# Mutating a nanobody against a bacterial DUF4304 protein

This site on a bacterial DUF4304 domain-containing protein posed a mixed chemical problem. Its loops were rich in tyrosine and histidine, while its strands set nonpolar side chains beside hydroxyl groups. A binder had to cover rings and hydrocarbon while replacing the hydrogen bonds that buried polar atoms would otherwise make with water.

Target sequence: MAKLKDLEKYIGYEFSSGCYTGDDYKSFQTKYINFLKNMCRNNHWQLVNVGKNHYCFSAFIKSAENKCVYISIPDVRYFSNEWYDHILIRTAENETDYRGGFNNYTSLDGLEGAVADLLEDLPF

Starting nanobody: QVQLVESGGGLVQAGGSLRLSCAASGSISNAEGIGWYRQAPGKQRELVAAIILGVLTYYADSVKGRFTLSRDNAKNTVYLQMNSLKPEDTAVYYCNVDLYGDYWGQGTQVTVSS

Predicted structure:
């Protein structure tokens, strides 16, 4: 199963494809998704609507009480040194609410705690 | 639905400057990305500059130090200041916003003469 340590090697990593999707970038995405799945499993959260757009890789995390948090990382191919500590999180009304609340930023190693904090602050 | 209208293109001599504007019909403050692309004849469209996740700014190597991206959230407008223009900057420039959907302007022509 993917762990935080499996992702740390991608800090400052220069992906082989530059402007193209390469096997190393696909490998990163798989490990990141698996890391998020493990984090969600350990907290009884659901990972939903994982997706990639022009600029970022995003998903929603839902609590057992159906509270939602949006998470997003910048495209690591362009921000190899910055992605690790510029993970955007914000409250969301549901798993399709891409507008959300106030932007908060966290590092990968702080992500679990930051998501938990936002979920605790949401009203029922 | 967000509508985007570009302006500020035109003909300019090499070494000159232009300021492109992209006015959005609604708030773009929480957009996942806001950027400028360009497409020269016979070439693929390329990302020139972008604000990503509200905090990170990307510039293509070919424009670093010459182009500056900025925005005015109160006016829902994004700007691209283009200095020290070169003939290879000649292209149609497109504004893109990714905000719960992929939105494009119709483009504005920039022509840099030698």
């Amino acid at each position: 199963m993917a762990k935080l340590k499996d992702l740390e090697k991608y800090i400052g990593y220069e992906f082989s494809s530059g402007c193209y999707t390469g096997d190393d970038y696909k490998s990163f995405q798989t490990k990141y998704i698996n890391f998020l799945k493990n984090m969600c499993r350990n907290n009884h959260w659901q990972l939903v609507n994982v997706g990639k757009n022009h600029y970022c890789f995003s998903a929603f995390i839902k609590s057992a009480e159906n509270k939602c948090v949006y998470i997003s990382i910048p495209d690591v191919r362009y921000f190899s040194n910055e992605w690790y500590d510029h993970i955007l999180i914000r409250t969301a009304e549901n798993e399709t609410d891409y507008r959300g609340g106030f932007n908060n930023y966290t590092s990968l190693d702080g992500l679990e705690g930051a998501v938990a904090d936002l979920l605790e602050d949401l009203p029922f | 639905q967000v509508q985007l209208v570009e302006s500020g293109g035109g003909l300019v001599q090499a070494g000159g400057s232009l300021r492109l504007s992209c006015a959005a019909s609604g708030s773009i403050s929480n957009a996942e990305g806001i950027g400028w692309y360009r497409q020269a004849p016979g070439k693929q469209r390329e990302l020139v500059a972008a604000i990503i996740l509200g905090v990170l700014t990307y510039y293509a190597d070919s424009v670093k130090g010459r182009f500056t991206l900025s925005r005015d959230n109160a006016k829902n407008t994004v700007y691209l200041q283009m200095n020290s223009l070169k003939p290879e900057d000649t292209a149609v420039y497109y504004c893109n916003v990714d905000l719960y959907g992929d939105y494009w302007g119709q483009g504005t022509q920039v022509t840099v003469s030698s």

Every structure and outcome here came from computation, not measurement. Numbering runs sequentially along each chain, without an antibody scheme.

Initially, the binder's CDR1 made polar contacts with target N53, Y70 and R99, CDR2 covered a patch around target P74 and F79, and CDR3 lay against target H54 and Y55.

## G35D/D102E

The predicted effect of G35D/D102E on affinity was detrimental. In CDR1, D35 pressed against target Y55, which glycine had only grazed, while E102 in CDR3 kept a hydrogen bond to target H54. Binder Y37 gained hydrogen bonds to both, but CDR1 lost contacts with target R99 and Y70. Burying a carboxylate may have been costly. The starting design was retained.

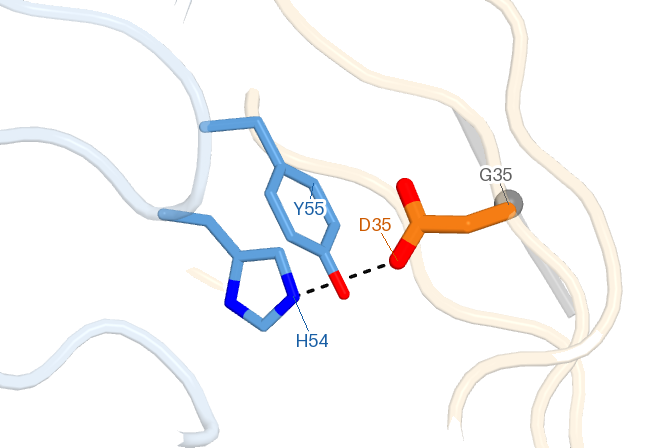
G35D beside target H54 and Y55, with the old side chain gray, the new one orange and target residues blue. The close-ups each come from a single predicted structure, whose polar contacts are dashed; a bond that most other predictions lack is treated as absent in the text.

## G54D/D102S

Placed in the starting design, G54D/D102S shifted predicted binding favorably. D54 in CDR2 only brushed target N103 and Y105. S102 gave up the hydrogen bond to target H54, and binder D98 took over, bonding to that histidine's side chain and backbone. Removing one of two nearby acids may have helped, although neither mutation was tested alone. Both were carried forward.

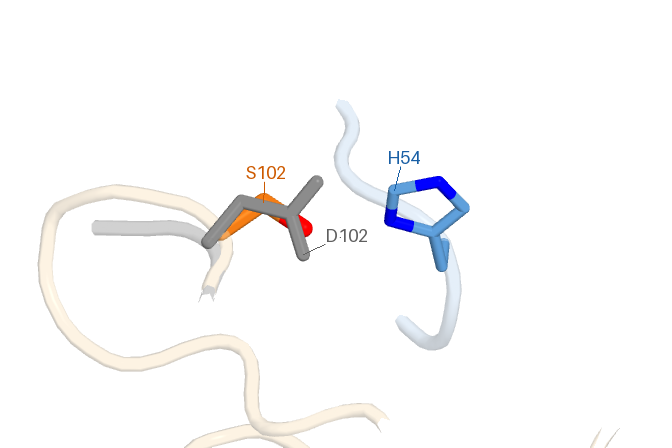
D102S beside target H54.

## I34V/S102D

Computed affinity following I34V/S102D turned out lower. CDR1 position 34 scarcely reached target Y55 with either side chain. D102 regained its hydrogen bond to target H54, but binder S27 and N30 lost theirs to target R99 and R90, respectively. The restored bond evidently did not offset the other changes, and the pair was dropped.

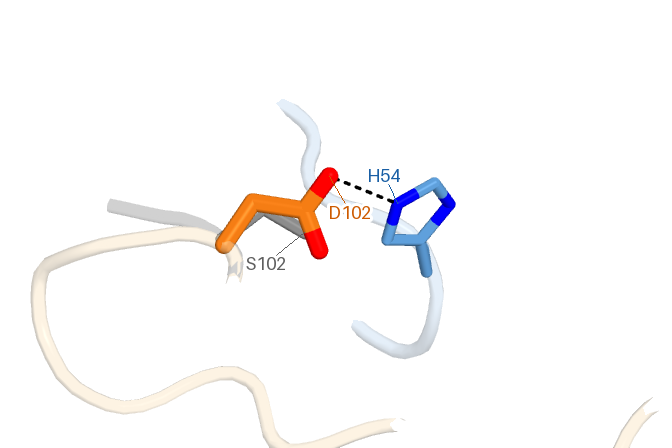
S102D beside target H54.

## G35I/N96G

In the G35I/N96G variant, the binder's modelled hold was far weaker. Previously, the backbone of G35 and the side chain of CDR3 residue N96 had both hydrogen-bonded to target Y55. The variant could not be placed reliably, so crowding by isoleucine and loss of the asparagine's support remained conjectures. Neither mutation was kept.

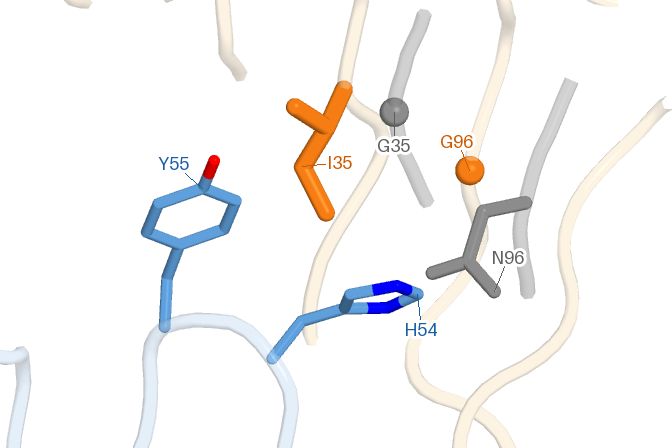
G35I/N96G with target H54 and Y55.

## G35N/I52M

According to the structural model, G35N/I52M greatly decreased binding. I52 in CDR2 had rested against target Y55, P74 and F79, a good setting for a branched hydrocarbon. Both mutations thus altered neighbors of target Y55, but no trustworthy binding geometry emerged to explain the loss. G54D/D102S remained the best design so far.

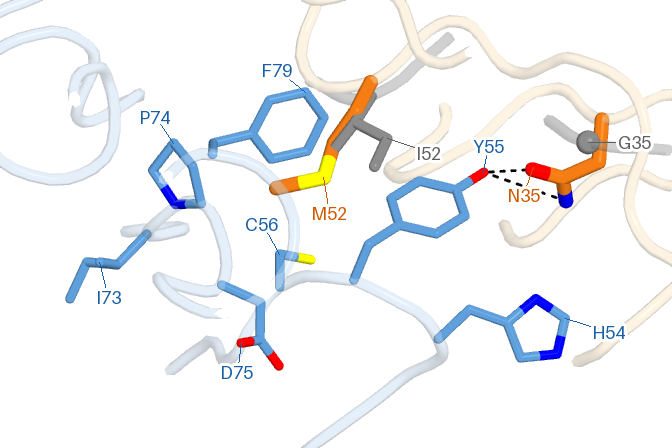
G35N/I52M with target residues including Y55, P74 and F79.

## G35W/L53Y

Given G35W/L53Y, the binder was expected to bind far worse. Y53 in CDR2 occupied leucine's patch around target C56, P74 and L88 and added hydrogen bonds to target S72. W35 replaced a backbone hydrogen bond to target Y55 with packing, and CDR1 lost bonds to target R90, R99 and G101. Tryptophan's bulk may have displaced that loop. Both mutations were discarded.

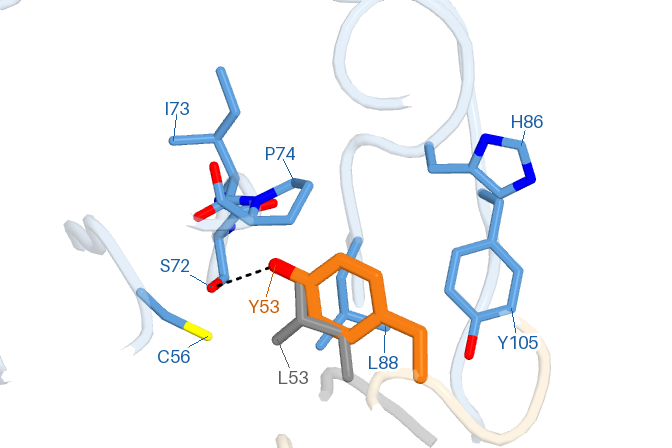
L53Y among target residues including S72, P74, L88 and Y105.

## L53F/D98A

The modelled effect of L53F/D98A on affinity was beneficial. F53 kept most of leucine's contacts and lay against target Y105 instead of bonding to it through the backbone. In CDR3, A98 surrendered aspartate's bonds to target H54 but still touched target Y55, perhaps avoiding the cost of burying a charge. Binder E32 gained a bond to target S72, although other CDR1 contacts were lost. This became the best design so far.

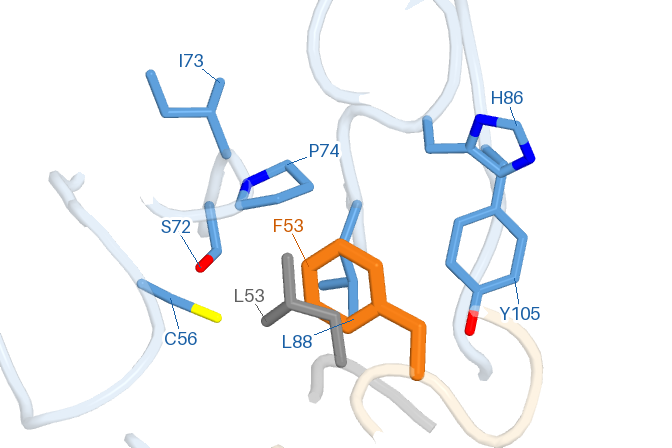
L53F among target residues including C56, P74, L88 and Y105.

## L56S/A98W

Introduced into the best design so far, L56S/A98W shifted predicted binding unfavorably. L56 in CDR2 had spanned target P74, F79, E82 and H86, whereas serine reached only F79 and E82. W98 added contact with target N53. Either the lost nonpolar cover or the added bulk could have been responsible, and neither mutation was retained.

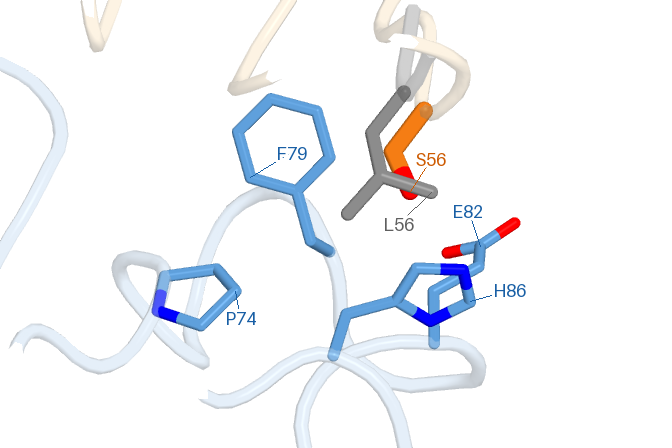
L56S with target P74, F79, E82 and H86.

## N96S

Predicted affinity following N96S turned out higher. Serine preserved the packing and hydrogen bonds with target Y55 and added a bond to target H54. Binder Y37 and S102 also gained bonds to that histidine's backbone. The shorter polar side chain probably let this target loop settle closer. N96S was carried forward.

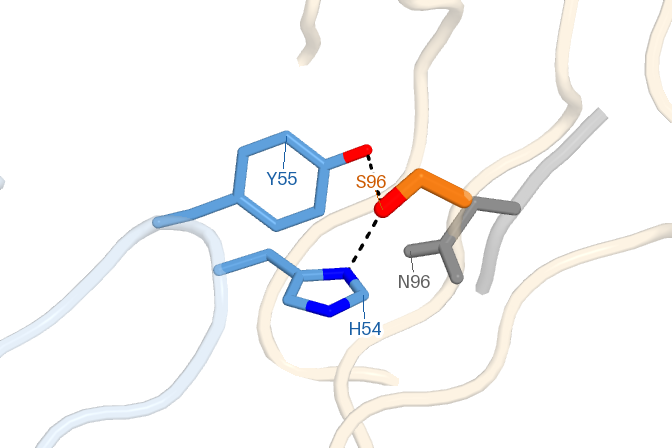
N96S with target H54 and Y55.

## G33A/L56P

With G33A/L56P, the binder's computed hold was much weaker. A33 in CDR1 put a methyl group against target Y55. P56 lost target P74 and H86 and only skimmed F79 and E82. Proline also restricts the backbone, so either a distorted CDR2 or a crowded tyrosine was plausible. The pair was rejected.

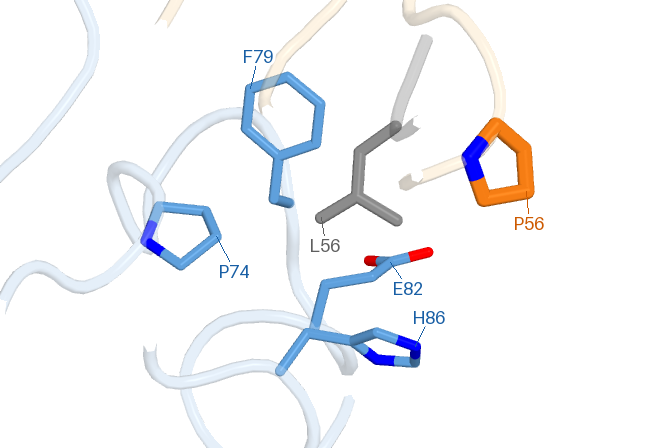
L56P with target P74, F79, E82 and H86.

## T57G/S96E

In the model, T57G/S96E sharply decreased binding. CDR2 position 57 stayed at the fringe of target F79. E96 still hydrogen-bonded to target H54 and Y55, but its backbone bond to Y55 vanished, as did binder Y37's bond to target H54. Glutamate may have been too long here, or glycine may have loosened CDR2. Neither was kept.

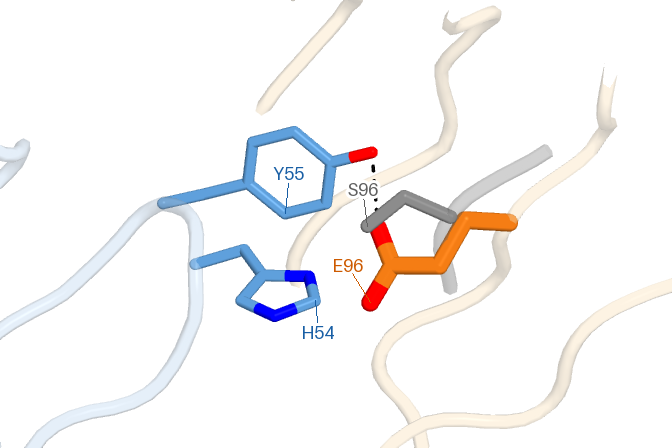
S96E with target H54 and Y55.

## Y100F/S102V

A binder given Y100F/S102V was predicted to bind worse. F100 in CDR3 stayed against target Y98 and also reached R99. V102 touched target N53 and H54 but lacked serine's hydroxyl for bonding to the H54 backbone, and binder S96 lost a bond to target Y55. Extra packing apparently failed to replace these polar contacts, and the pair was dropped.

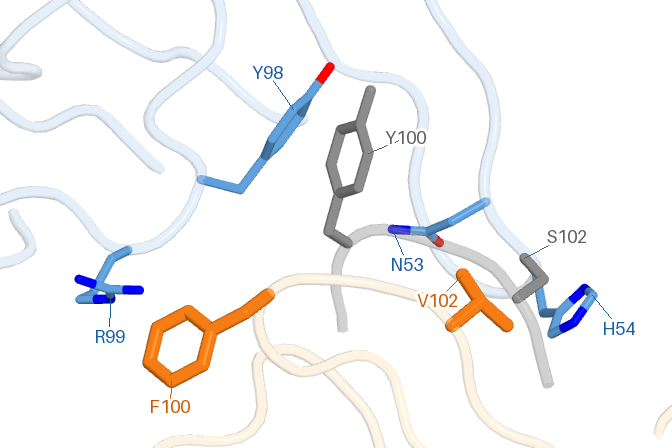
Y100F/S102V with target N53, H54, Y98 and R99.

## G33V

The computed effect of G33V on affinity was strongly detrimental. Valine pressed on target Y55, while hydrogen bonds disappeared from binder E32, G35 and Y37 to target N53, Y55 and H54, respectively. This single mutation suggested that the space left by glycine was needed to seat the target loop. G33 stayed.

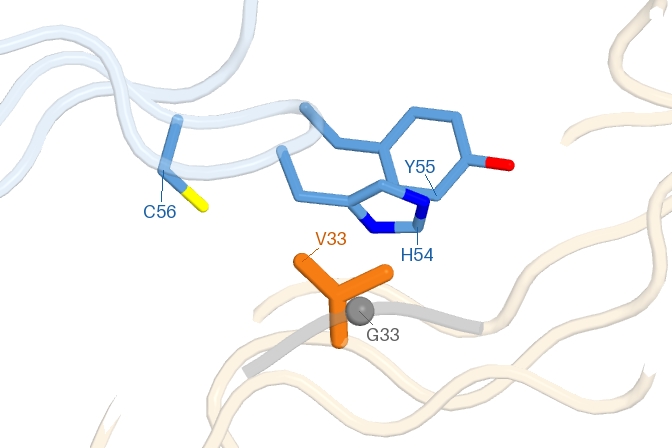
G33V with target H54, Y55 and C56.

## F53L

F53L, placed in the best design so far, shifted predicted binding very unfavorably. Leucine recovered the backbone hydrogen bond to target Y105, and binder V55 gained contact with that tyrosine, but position 53 no longer packed against target S72 or Y105. The reversion isolated phenylalanine's value in this background, probably its broader coverage of the strands. F53 was retained.

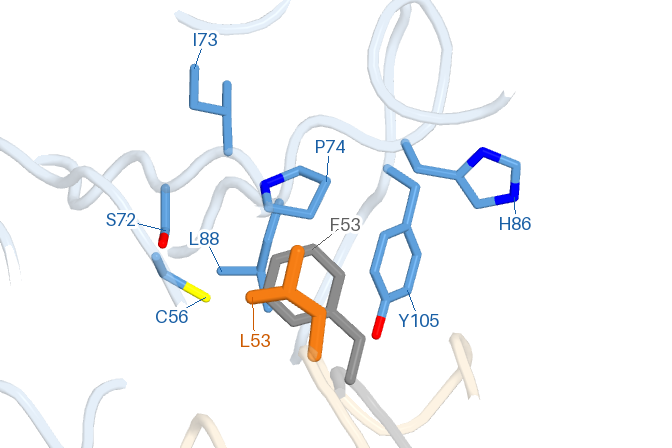
F53L among target residues including S72, P74, L88 and Y105.

## G33M/Y100N

Modelled affinity following G33M/Y100N turned out far lower. M33 leaned on target Y55, and the same hydrogen bonds broke as with valine, again suggesting crowding despite new contacts elsewhere. N100 also nearly lost touch with target Y98, which may have added to the cost. Both mutations were discarded.

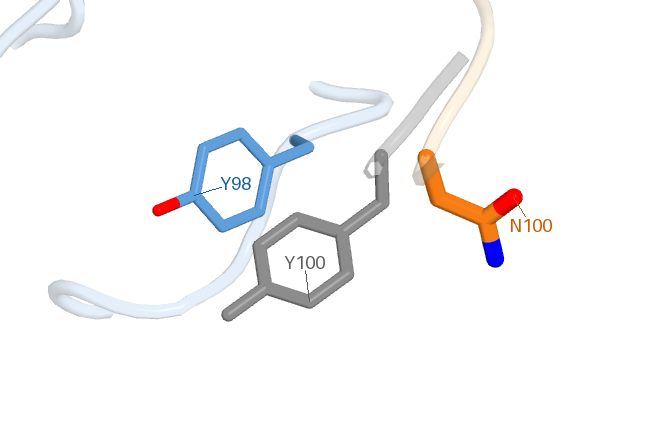
Y100N beside target Y98.

## E32D/S102D

In the E32D/S102D variant, the binder's predicted hold was weaker. The shorter D32 in CDR1 kept hydrogen bonds to target Y70 and S72 and formed a salt bridge with R90, but lost its bond to target N53. D102 added a bond to the side chain of target H54. These mostly favorable-looking contacts did not explain the decline. Neither mutation was kept.

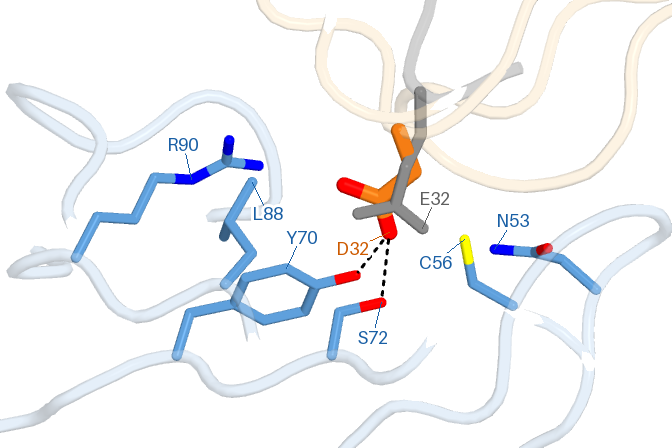
E32D with target residues including N53, Y70, S72 and R90.

## L53F/G54D/N96S/D98A/D102S

The best design overall combined these five mutations and was predicted to bind far better than the start, with a confidently modelled interface.

Final sequence: QVQLVESGGGLVQAGGSLRLSCAASGSISNAEGIGWYRQAPGKQRELVAAIIFDVLTYYADSVKGRFTLSRDNAKNTVYLQMNSLKPEDTAVYYCSVALYGSYWGQGTQVTVSS

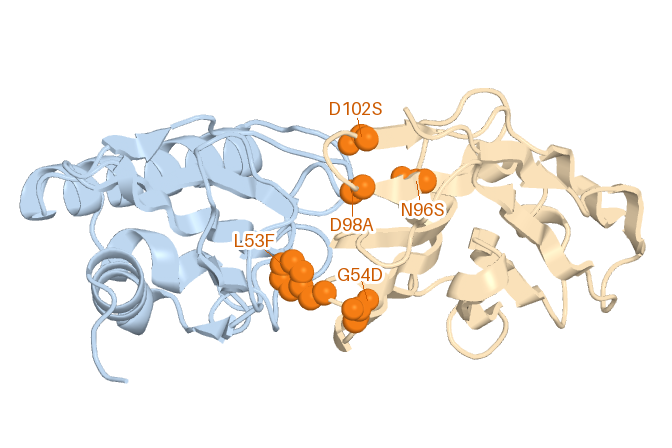
The final complex, with the target pale blue, the binder pale orange and side chains that differ from the start as orange spheres.

## What the predictions favored

Around target H54 and Y55, the predictions favored small binder residues and well-placed hydrogen bonds: glycine at 33 and 35, and serine at 96. A98 and S102 fitted this picture but, like the peripheral D54, were only tested in pairs.

Broader nonpolar side chains suited the patch around target P74. Binder F53 had the clearest support, while I52, L56 and Y58 covered target F79. Binder E32 supplied hydrogen bonds to target N53, Y70 and S72, and binder Y100 offered a ring to target Y98.

The predictions argued against leucine at binder position 53 in the final background and against adding a side chain at 33. On paired evidence, they also disfavored enlarging 35, serine or proline at 56, glycine or glutamate at 96, and an acid or valine at 102. Above all, they favored leaving room for target Y55 over adding bulk against it.